Target, a DUF503 domain-containing protein from a Syntrophomonadaceae bacterium: MFVAYGKAEIYLPYSQSLKDKRMLVKGVIDRLRKRFSISVAEIDCHELRQRSIIGFSLVSHQNRDLENFLHVIEETLYFYSDQMEITSFHYEINDVFTP
Starting binder, a 94-residue minibinder: MLSEAEVDAMIAEVQRLATEALDENAGNSSQATFNAPFQGANVMRRHGLTGDKSIYYERVMAAGREGLDAVRDFLREELRATVEEILEARRRAQ

Computed backbone of the complex, before any changes:
Amino acid sequence: MFVAYGKAEIYLPYSQSLKDKRMLVKGVIDRLRKRFSISVAEIDCHELRQRSIIGFSLVSHQNRDLENFLHVIEETLYFYSDQMEITSFHYEINDVFTP
Amino acid sequence: MLSEAEVDAMIAEVQRLATEALDENAGNSSQATFNAPFQGANVMRRHGLTGDKSIYYERVMAAGREGLDAVRDFLREELRATVEEILEARRRAQ
């Protein structure tokens, strides 16, 4: 079984309140959930008006499926690139439950 | 409206920052080719190039699927033409 998990670190230069940040972050999360059955949430910076860290995970029986999914996540984040800066993107793909 | 000098400065900064992202992650080529597109988009936005940049994204991601050297070649050899296509498309839309 293969597991992909990771995080995106985000700077929101135009956000003026926690409400502005949460609305944009919710939009990103909702769009990701509509495209895939993934676990995704804001995992850090909850009280920061201009920063967010979004974490995600999913499983597949094939490593290639997870690589394709990671590209779709990148495409989704890029869709928002005029409203936020993606300062880093980190992920791992592990084969789990294998001896 | 970006002047020719402003476009030159933007392209140089995209090349520098995206290449640095590739080099800093060279031990993990998938990670390196994943982060470089975001650096280009971040730079373009900071220089005032907003709106549809899908042609940049599509081309640099296609290079990333070929590997690190393909992304370096894109940044060196094809980035300017790609940016000029984006700017031309913006002029036509206005």

The site on the target combines a helix, a neighboring strand and nearby loops. The helix offers Leu70, His71, Glu74, Glu75, Leu77 and Tyr78, with Ser81 and Asp82 at its far end. The strand contributes Glu85, Ile86, Phe89, His90 and Tyr91, while Pro13 and Tyr14 sit in a loop. The surface is therefore mixed: greasy and aromatic patches lie beside a cluster of acidic side chains.

The binder covers it mainly with its second helix. There, Phe34 and Phe38 pack against the hydrophobic patches, Gln31, Asn35 and Asn42 hydrogen-bond to the strand's backbone, and Arg45 and Arg46 pair with the target's Glu85. A loop carrying Thr50, Gly51 and Lys53 meets Asp82 and Tyr78, and the third helix adds Tyr57 and Met61.

The structures and the effects on binding described here all come from computer prediction; they are plausible estimates, and nothing was measured in a laboratory. Each mutant is compared with the reference, meaning the best design so far, which at first is the starting binder.

## Mutant 1: M61R

Met61 sits on the binder's third helix, where it packed on the target's His71 and Glu74. This substitution replaced a flexible, nonpolar side chain with a long, positively charged one.

The predicted effect on binding was neutral, so the reference stayed as it was. Arg61 still packed on His71 and gained a salt bridge with Glu74, but the binder's Tyr57 lost its packing on Glu75. The new charge pairing may have been offset by that loss.

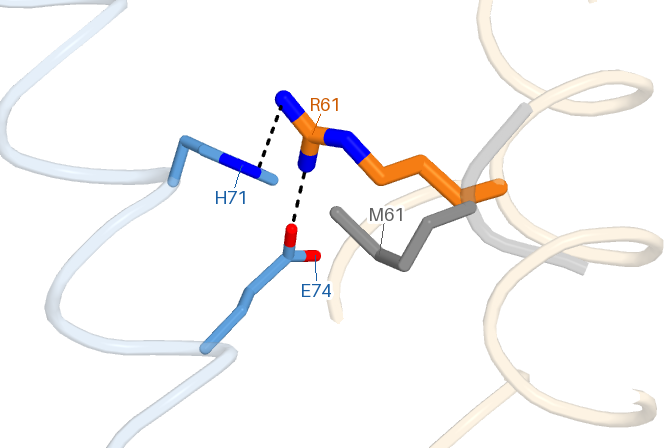
Close-up of M61R, with the old side chain in gray, the new one in orange and the target's His71 and Glu74 in blue. Here and below, any dashes link polar atoms that lie close in one sampled model; the discussion ignores those that don't recur across predictions.

## Mutant 2: R45H

Arg45, on the second helix, did several jobs at once: it hydrogen-bonded to the target's Tyr14, packed on Asp82 and formed a salt bridge with Glu85. Histidine is shorter and usually carries little positive charge.

The substitution is predicted to weaken binding, and the reference was kept. The model did not place this mutant with confidence, so no new contacts can be read from it. Histidine probably cannot cover all of arginine's roles beside these acidic residues.

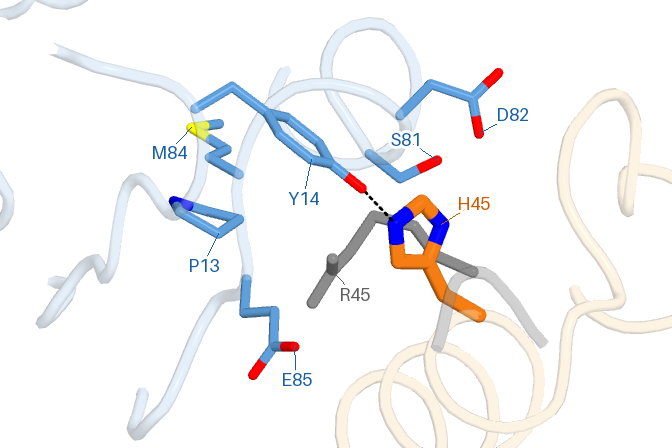
Close-up of R45H with the target's Tyr14, Asp82 and Glu85 among the residues drawn.

## Mutant 3: G51K

Gly51 lies in the loop after the second helix, and its backbone hydrogen-bonded to the target's Asp82. Lysine brought a long, charged side chain to a position that had none.

Binding is expected to be essentially unchanged, and the reference stood. Lys51 made a salt bridge with Asp82 in place of the backbone hydrogen bond. The binder's Lys53 gained packing on Tyr78 and a hydrogen bond to Ser81, whereas Tyr57 lost its packing on Glu74 and Glu75. These gains and losses may roughly cancel.

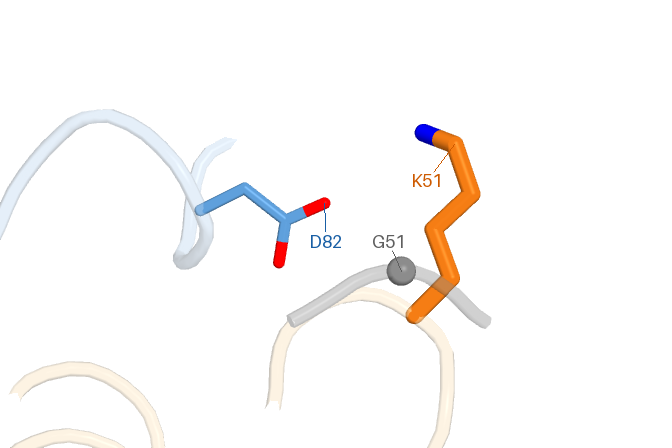
Close-up of G51K with the target's Asp82.

## Mutant 4: R45A

Here Arg45 was replaced again, this time by alanine, in the same reference. The hydrogen bond to the target's Tyr14, the packing on Asp82 and the salt bridge with Glu85 were all at stake, since alanine has only a small, uncharged side chain.

The substitution is predicted to diminish binding, and it was not carried forward. The mutant's pose was too uncertain to yield contacts. The simplest inference is that alanine has neither the reach nor the charge to replace arginine.

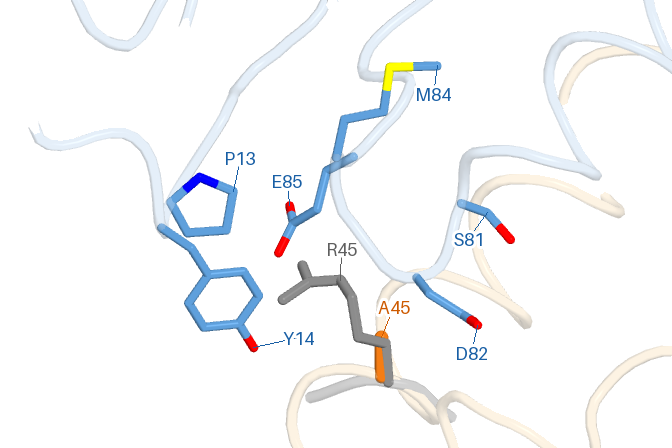
Close-up of R45A with the target's Tyr14, Asp82 and Glu85 among the residues drawn.

## Mutant 5: K53Q

Lys53 is in the loop leading to the third helix. Its backbone hydrogen-bonded to the target's Tyr78, and its side chain formed a salt bridge with Asp82. Glutamine is polar too, but neutral.

The predicted effect was strongly negative, so the reference remained in place. The model gave no trustworthy placement for the mutant. Glutamine cannot form a salt bridge with Asp82, and that missing charge is a likely part of the problem.

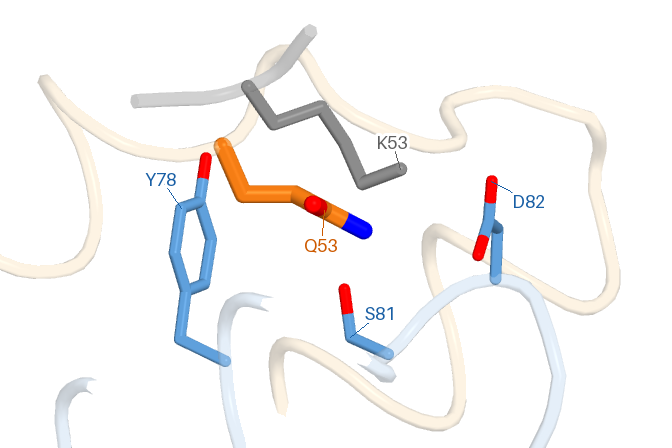
Close-up of K53Q with the target's Tyr78, Ser81 and Asp82.

## Mutant 6: Q31E and N42T

Two substitutions on the second helix came together. The side chain of Gln31 hydrogen-bonded to the backbone of the target's Phe89 and Tyr91 and to His90, and it also packed on His90 and Tyr91. Asn42 packed on Glu85, and its side chain hydrogen-bonded to the backbone of Ile86.

The pair is predicted to weaken binding severely, and neither change was kept. No dependable contacts could be assigned to Glu31 or Thr42. Replacing two neutral amides, one with a negative charge and one with a smaller hydroxyl-bearing side chain, may have upset the hydrogen bonding to the strand, but the two effects cannot be separated.

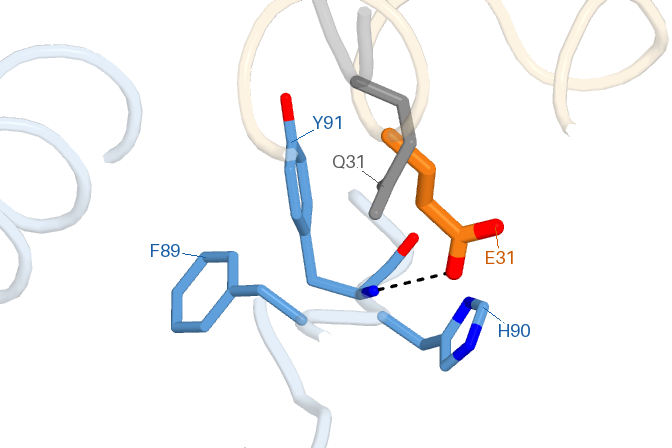
Close-up of Q31E with the target's Phe89, His90 and Tyr91.

## Mutant 7: M61Q

Met61 came up again, still packing on the target's His71 and Glu74. Glutamine is similar in length but polar and uncharged.

No real change in affinity is expected, and the reference kept its methionine. Gln61 made only slight contact with His71 and Glu74. The contact at this position may be too peripheral for its loss to matter much in this version of the binder.

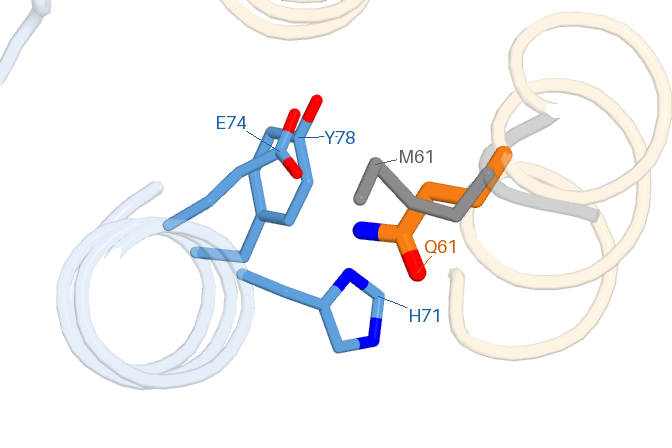
Close-up of M61Q with the target's His71, Glu74 and Tyr78.

## Mutant 8: K53F

At Lys53, whose backbone hydrogen-bonded to the target's Tyr78 and whose side chain paired with Asp82, phenylalanine took the place of lysine. That exchanged a positive charge for a bulky aromatic ring.

The substitution is expected to reduce affinity greatly, and it was dropped. Once more the predicted pose was too unsure to interpret. Like glutamine, phenylalanine lacks the charge needed to pair with Asp82.

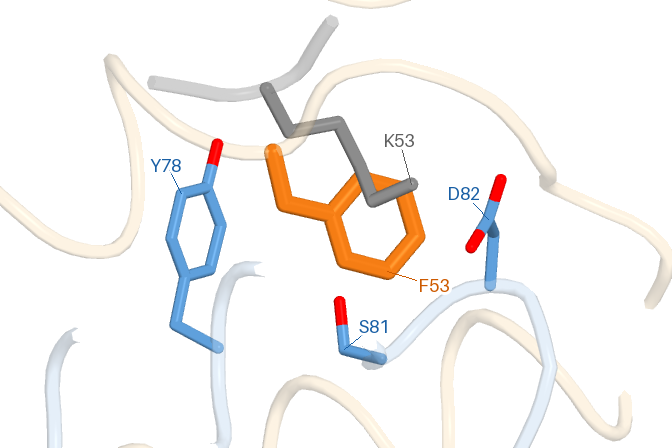
Close-up of K53F with the target's Tyr78, Ser81 and Asp82.

## Mutant 9: F34M

Phe34 sits on the second helix and packed on the target's Leu70, His71, Glu74, Phe89 and Tyr91, bridging its helix and strand. Methionine is also nonpolar, but it is flexible and has no ring.

The substitution is predicted to strengthen binding, and this mutant became the new reference. Met34 kept its packing on Leu70, Glu74, Phe89 and Tyr91 but lost His71. The contact list therefore does not explain the gain; a more adaptable side chain may simply fit this uneven patch better.

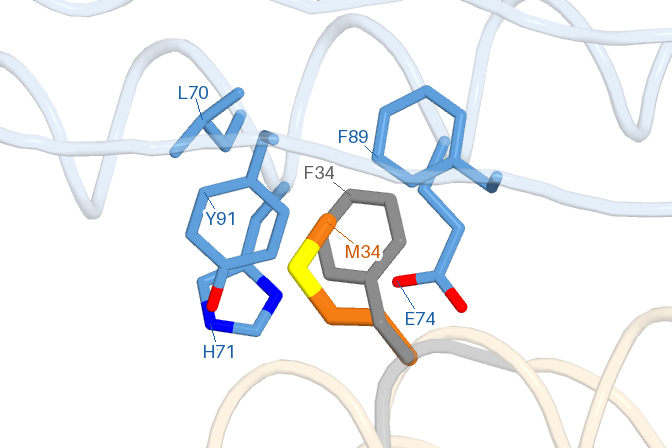
Close-up of F34M with the target's Leu70, His71, Glu74, Phe89 and Tyr91.

## Mutant 10: F38Y and Y57L

With Met34 now in the reference, two aromatic residues were changed together. Phe38, on the second helix, packed on the target's Glu74, Leu77, Ile86 and Phe89. Tyr57, on the third, packed on Glu74, Glu75 and Tyr78, and its side chain hydrogen-bonded to the backbone of Glu74 and Glu75.

This double mutant is predicted to bind far more weakly, so the reference was unchanged. Neither new residue could be placed with confidence. One substitution brought a polar hydroxyl to a largely greasy contact, and the other removed a hydroxyl that had been hydrogen-bonding. Either could be responsible, or both.

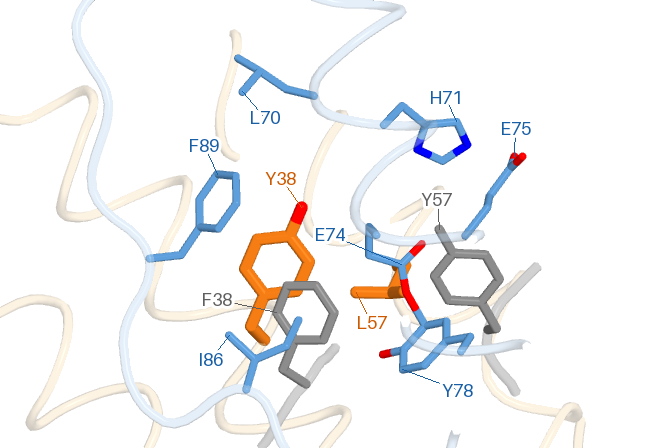
Close-up of F38Y and Y57L with the target's Glu74, Glu75, Tyr78, Ile86 and Phe89 among the residues drawn.

## Mutant 11: K53Q

This substitution had been seen before, but now it was made in the reference carrying Met34. Lys53 held the same contacts: a backbone hydrogen bond to the target's Tyr78 and a salt bridge with Asp82.

The predicted effect was again strongly negative, and lysine stayed. The mutant's pose was still unreliable. The repeat fits the earlier inference that a neutral side chain cannot make up for the lost charge pairing with Asp82.

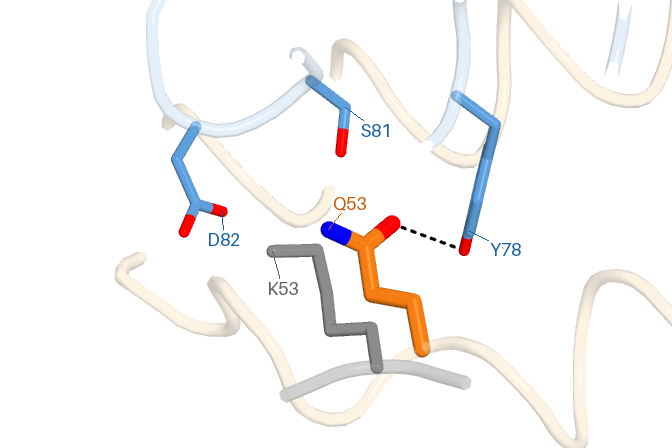
Close-up of K53Q in the Met34 reference, with the target's Tyr78, Ser81 and Asp82.

## Mutant 12: F38H and Y56L

Phe38 was replaced by histidine while Tyr56, on the third helix, became leucine. Phe38 packed on the target's Glu74, Leu77, Ile86 and Phe89; Tyr56 only grazed Tyr78.

Together, these substitutions are predicted to diminish binding sharply, and they were not adopted. His38 hydrogen-bonded to Glu74 and packed on Glu74, Tyr78 and Ile86, but no longer on Leu77 or Phe89. Leu56 still only brushed Tyr78. Elsewhere on the binder, Tyr57 gained contacts with His71, and Met61 lost Glu74. Placing a more polar ring against a hydrophobic patch may have been costly, although the pairing leaves the blame unassigned.

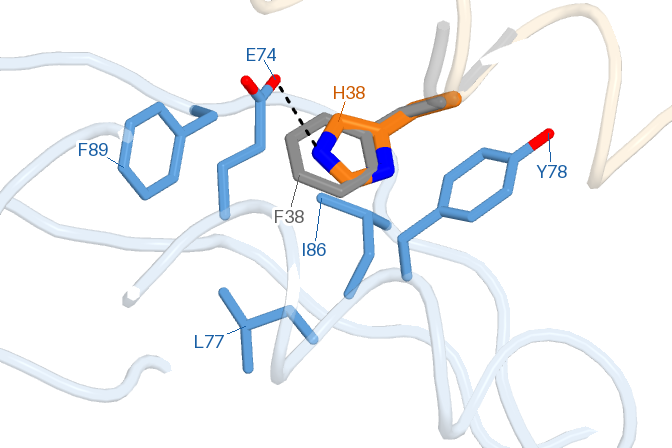
Close-up of F38H with the target's Glu74, Leu77, Tyr78, Ile86 and Phe89.

## Mutant 13: R45K

Arg45 now packed on both Asp82 and Glu85 of the target, while keeping its hydrogen bond to Tyr14 and its salt bridge with Glu85. Lysine preserves the positive charge but has a different, smaller head group.

The substitution is expected to reduce affinity greatly, and arginine was retained. The model offered no confident placement of Lys45. Positive charge alone therefore appears insufficient here; arginine's broader head group may be needed to serve several partners at once.

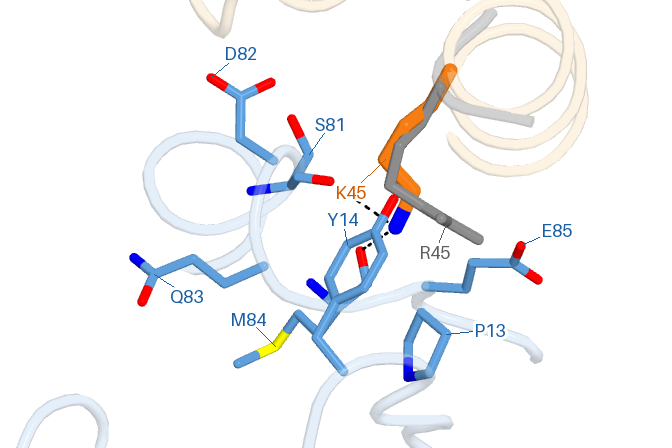
Close-up of R45K with the target's Tyr14, Asp82 and Glu85 among the residues drawn.

## Mutant 14: R45P

Proline was the next replacement for Arg45, putting the same contacts with the target's Tyr14, Asp82 and Glu85 at risk. It is uncharged, and it is usually a poor fit within a helix.

Binding is predicted to be much weaker, and the reference did not change. The pose was again too doubtful to provide contacts. Proline removes arginine's charge and may also disturb the second helix itself.

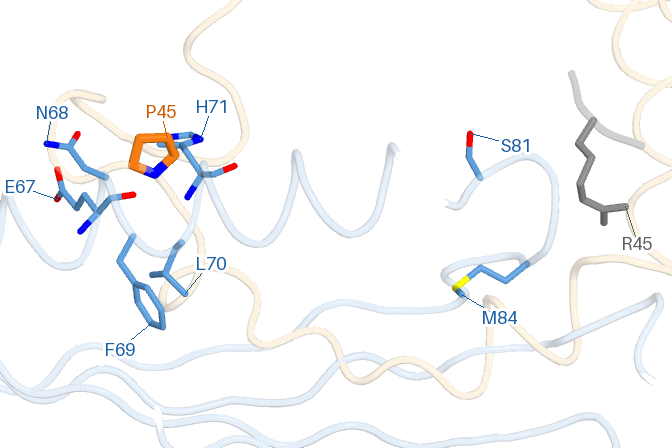
Close-up of R45P, with the variant laid onto the earlier design's pose and the target's Leu70, His71, Ser81 and Met84 among the residues drawn.

## Mutant 15: Q39L

Gln39, on the second helix, had only marginal contact with the target's Ile86 and Thr87. Leucine is similar in size but hydrophobic.

Despite that modest starting role, the predicted effect was strongly negative, and glutamine stayed. Leu39 made no lasting contact with the target. Other binder residues lost packing too: Ala41 on Tyr78, Thr50 on Asp82 and Tyr57 on Glu74. These scattered losses match the poorer prediction, but the contacts do not show why this substitution caused them.

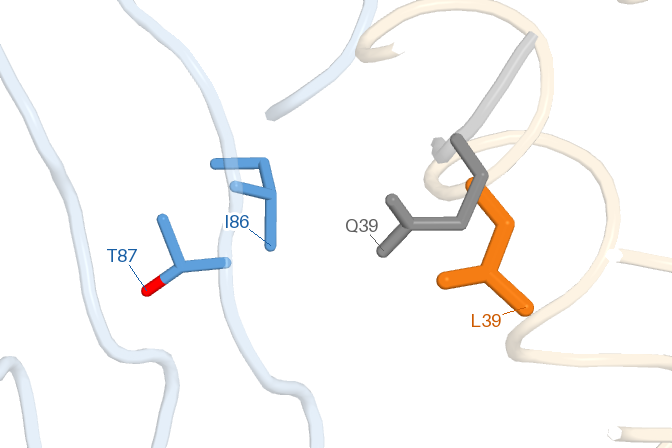
Close-up of Q39L with the target's Ile86 and Thr87.

## Mutant 16: R46V

Arg46 neighbors Arg45 on the second helix and formed its own salt bridge with the target's Glu85. Valine is short, branched and nonpolar.

The substitution is predicted to weaken binding by a wide margin, so it was left out of the reference. Val46 had no stable contact with the target, and Arg45 lost its packing on Glu85. An uncharged side chain cannot replace the salt bridge, which probably explains part of the drop.

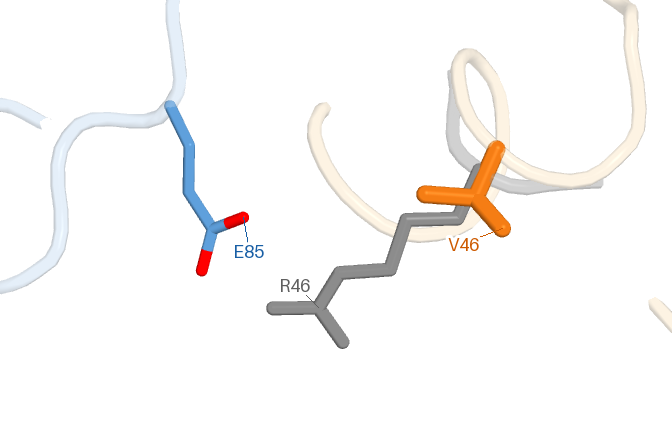
Close-up of R46V with the target's Glu85.

## Mutant 17: S29P and P37I

Two substitutions on the second helix were made together. Ser29, near its start, had no steady contact with the target. Pro37, farther along, only skimmed Glu74.

The pair is predicted to boost binding by a large margin, and both changes entered the reference. Pro29 still did not touch the target consistently, but Ile37 packed on Tyr78. The binder's Ser30 gained a hydrogen bond to Tyr91, while Met61 lost its packing on Glu74. Added hydrophobic contact from Ile37 is a reasonable partial explanation, but the two substitutions were never tested apart.

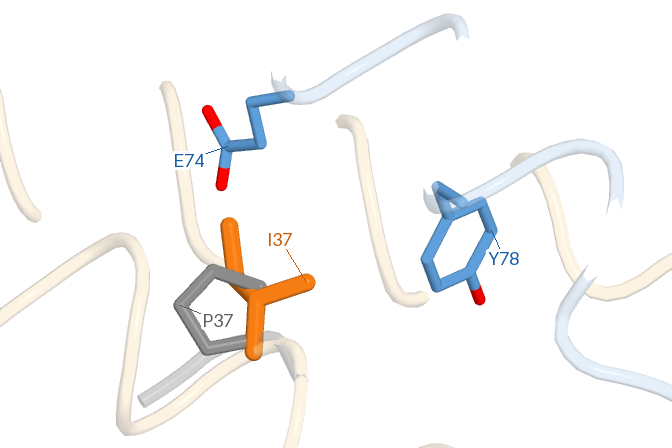
Close-up of P37I with the target's Glu74 and Tyr78.

## Mutant 18: M34Y

In this updated reference, Met34 packed on the target's Leu70, His71, Glu74, Phe89 and Tyr91. Tyrosine restored an aromatic ring at the position, this time with a hydroxyl.

The prediction showed no meaningful change, so methionine stayed. Tyr34 packed on Glu74, Phe89 and Tyr91 but not on Leu70 or His71. Tyr57 gained a hydrogen bond to Glu74, while Ser30 lost its bond to Tyr91 and Met61 its packing on His71. The altered contacts may balance out.

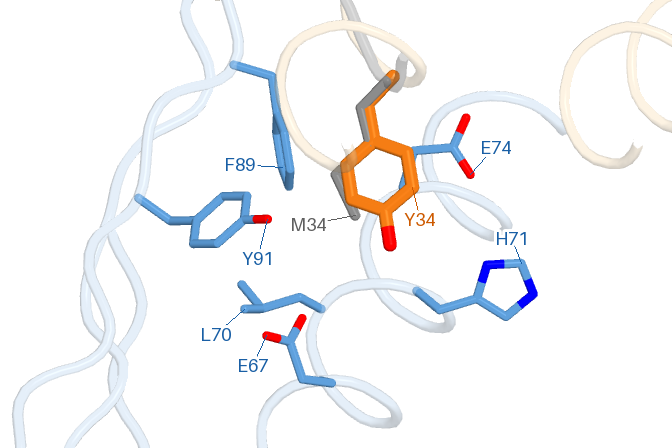
Close-up of M34Y with the target's Leu70, His71, Glu74, Phe89 and Tyr91 among the residues drawn.

## Mutant 19: M61R

The first substitution returned in a different setting. Met61 now packed only on the target's His71, having lost Glu74 when the reference last changed.

This time it is predicted to strengthen binding, and Arg61 was carried into the reference. It packed on His71, as methionine had, and Tyr57 gained a hydrogen bond to Glu74. That bond also appeared with M34Y, without a predicted benefit, so it is not a full explanation. A positive charge near the acidic Glu74 may help, although no salt bridge was predicted here.

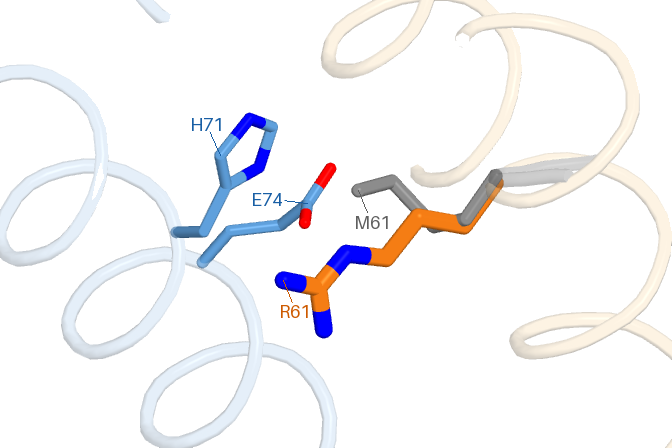
Close-up of M61R in the updated reference, with the target's His71 and Glu74.

## The best design and what this target wants

The last mutant is the best design overall, combining S29P, F34M, P37I and M61R. It is predicted to bind far more strongly than the starting binder: MLSEAEVDAMIAEVQRLATEALDENAGNPSQATMNAIFQGANVMRRHGLTGDKSIYYERVRAAGREGLDAVRDFLREELRATVEEILEARRRAQ

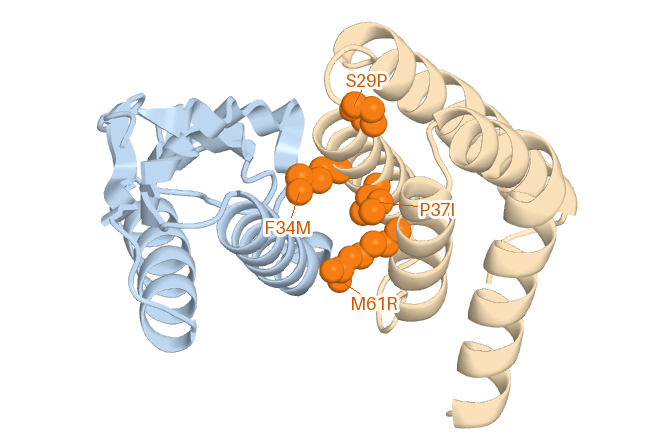
The whole final complex, with the target in pale blue, the binder in pale orange and the side chains that differ from the start shown as orange spheres.

The predictions favor a binder that answers the target's acidic cluster with precisely placed positive charge. Position 45 wants arginine: histidine, alanine, lysine and proline were all predicted to be worse, so charge by itself is not enough. Arginine at 46 and lysine at 53 also look important, and uncharged replacements are best avoided at both.

Along the target's helix and strand, the binder needs nonpolar packing. At 34, methionine was favored over phenylalanine in the early design, and tyrosine matched methionine later, so the position tolerates some variety. Phenylalanine at 38 is the safer choice, though both of its replacements were tested alongside other changes. The same caution applies to keeping Tyr57, Gln31 and Asn42, and to crediting isoleucine at 37 or proline at 29.

Some positions depend on their surroundings. At 61, arginine was neutral at first and favorable later, while glutamine brought no gain. Lysine at 51 was tolerated without benefit. Leucine at 39 is predicted to be harmful even though glutamine barely meets the target there, a reminder that a residue with few contacts is not necessarily free to change.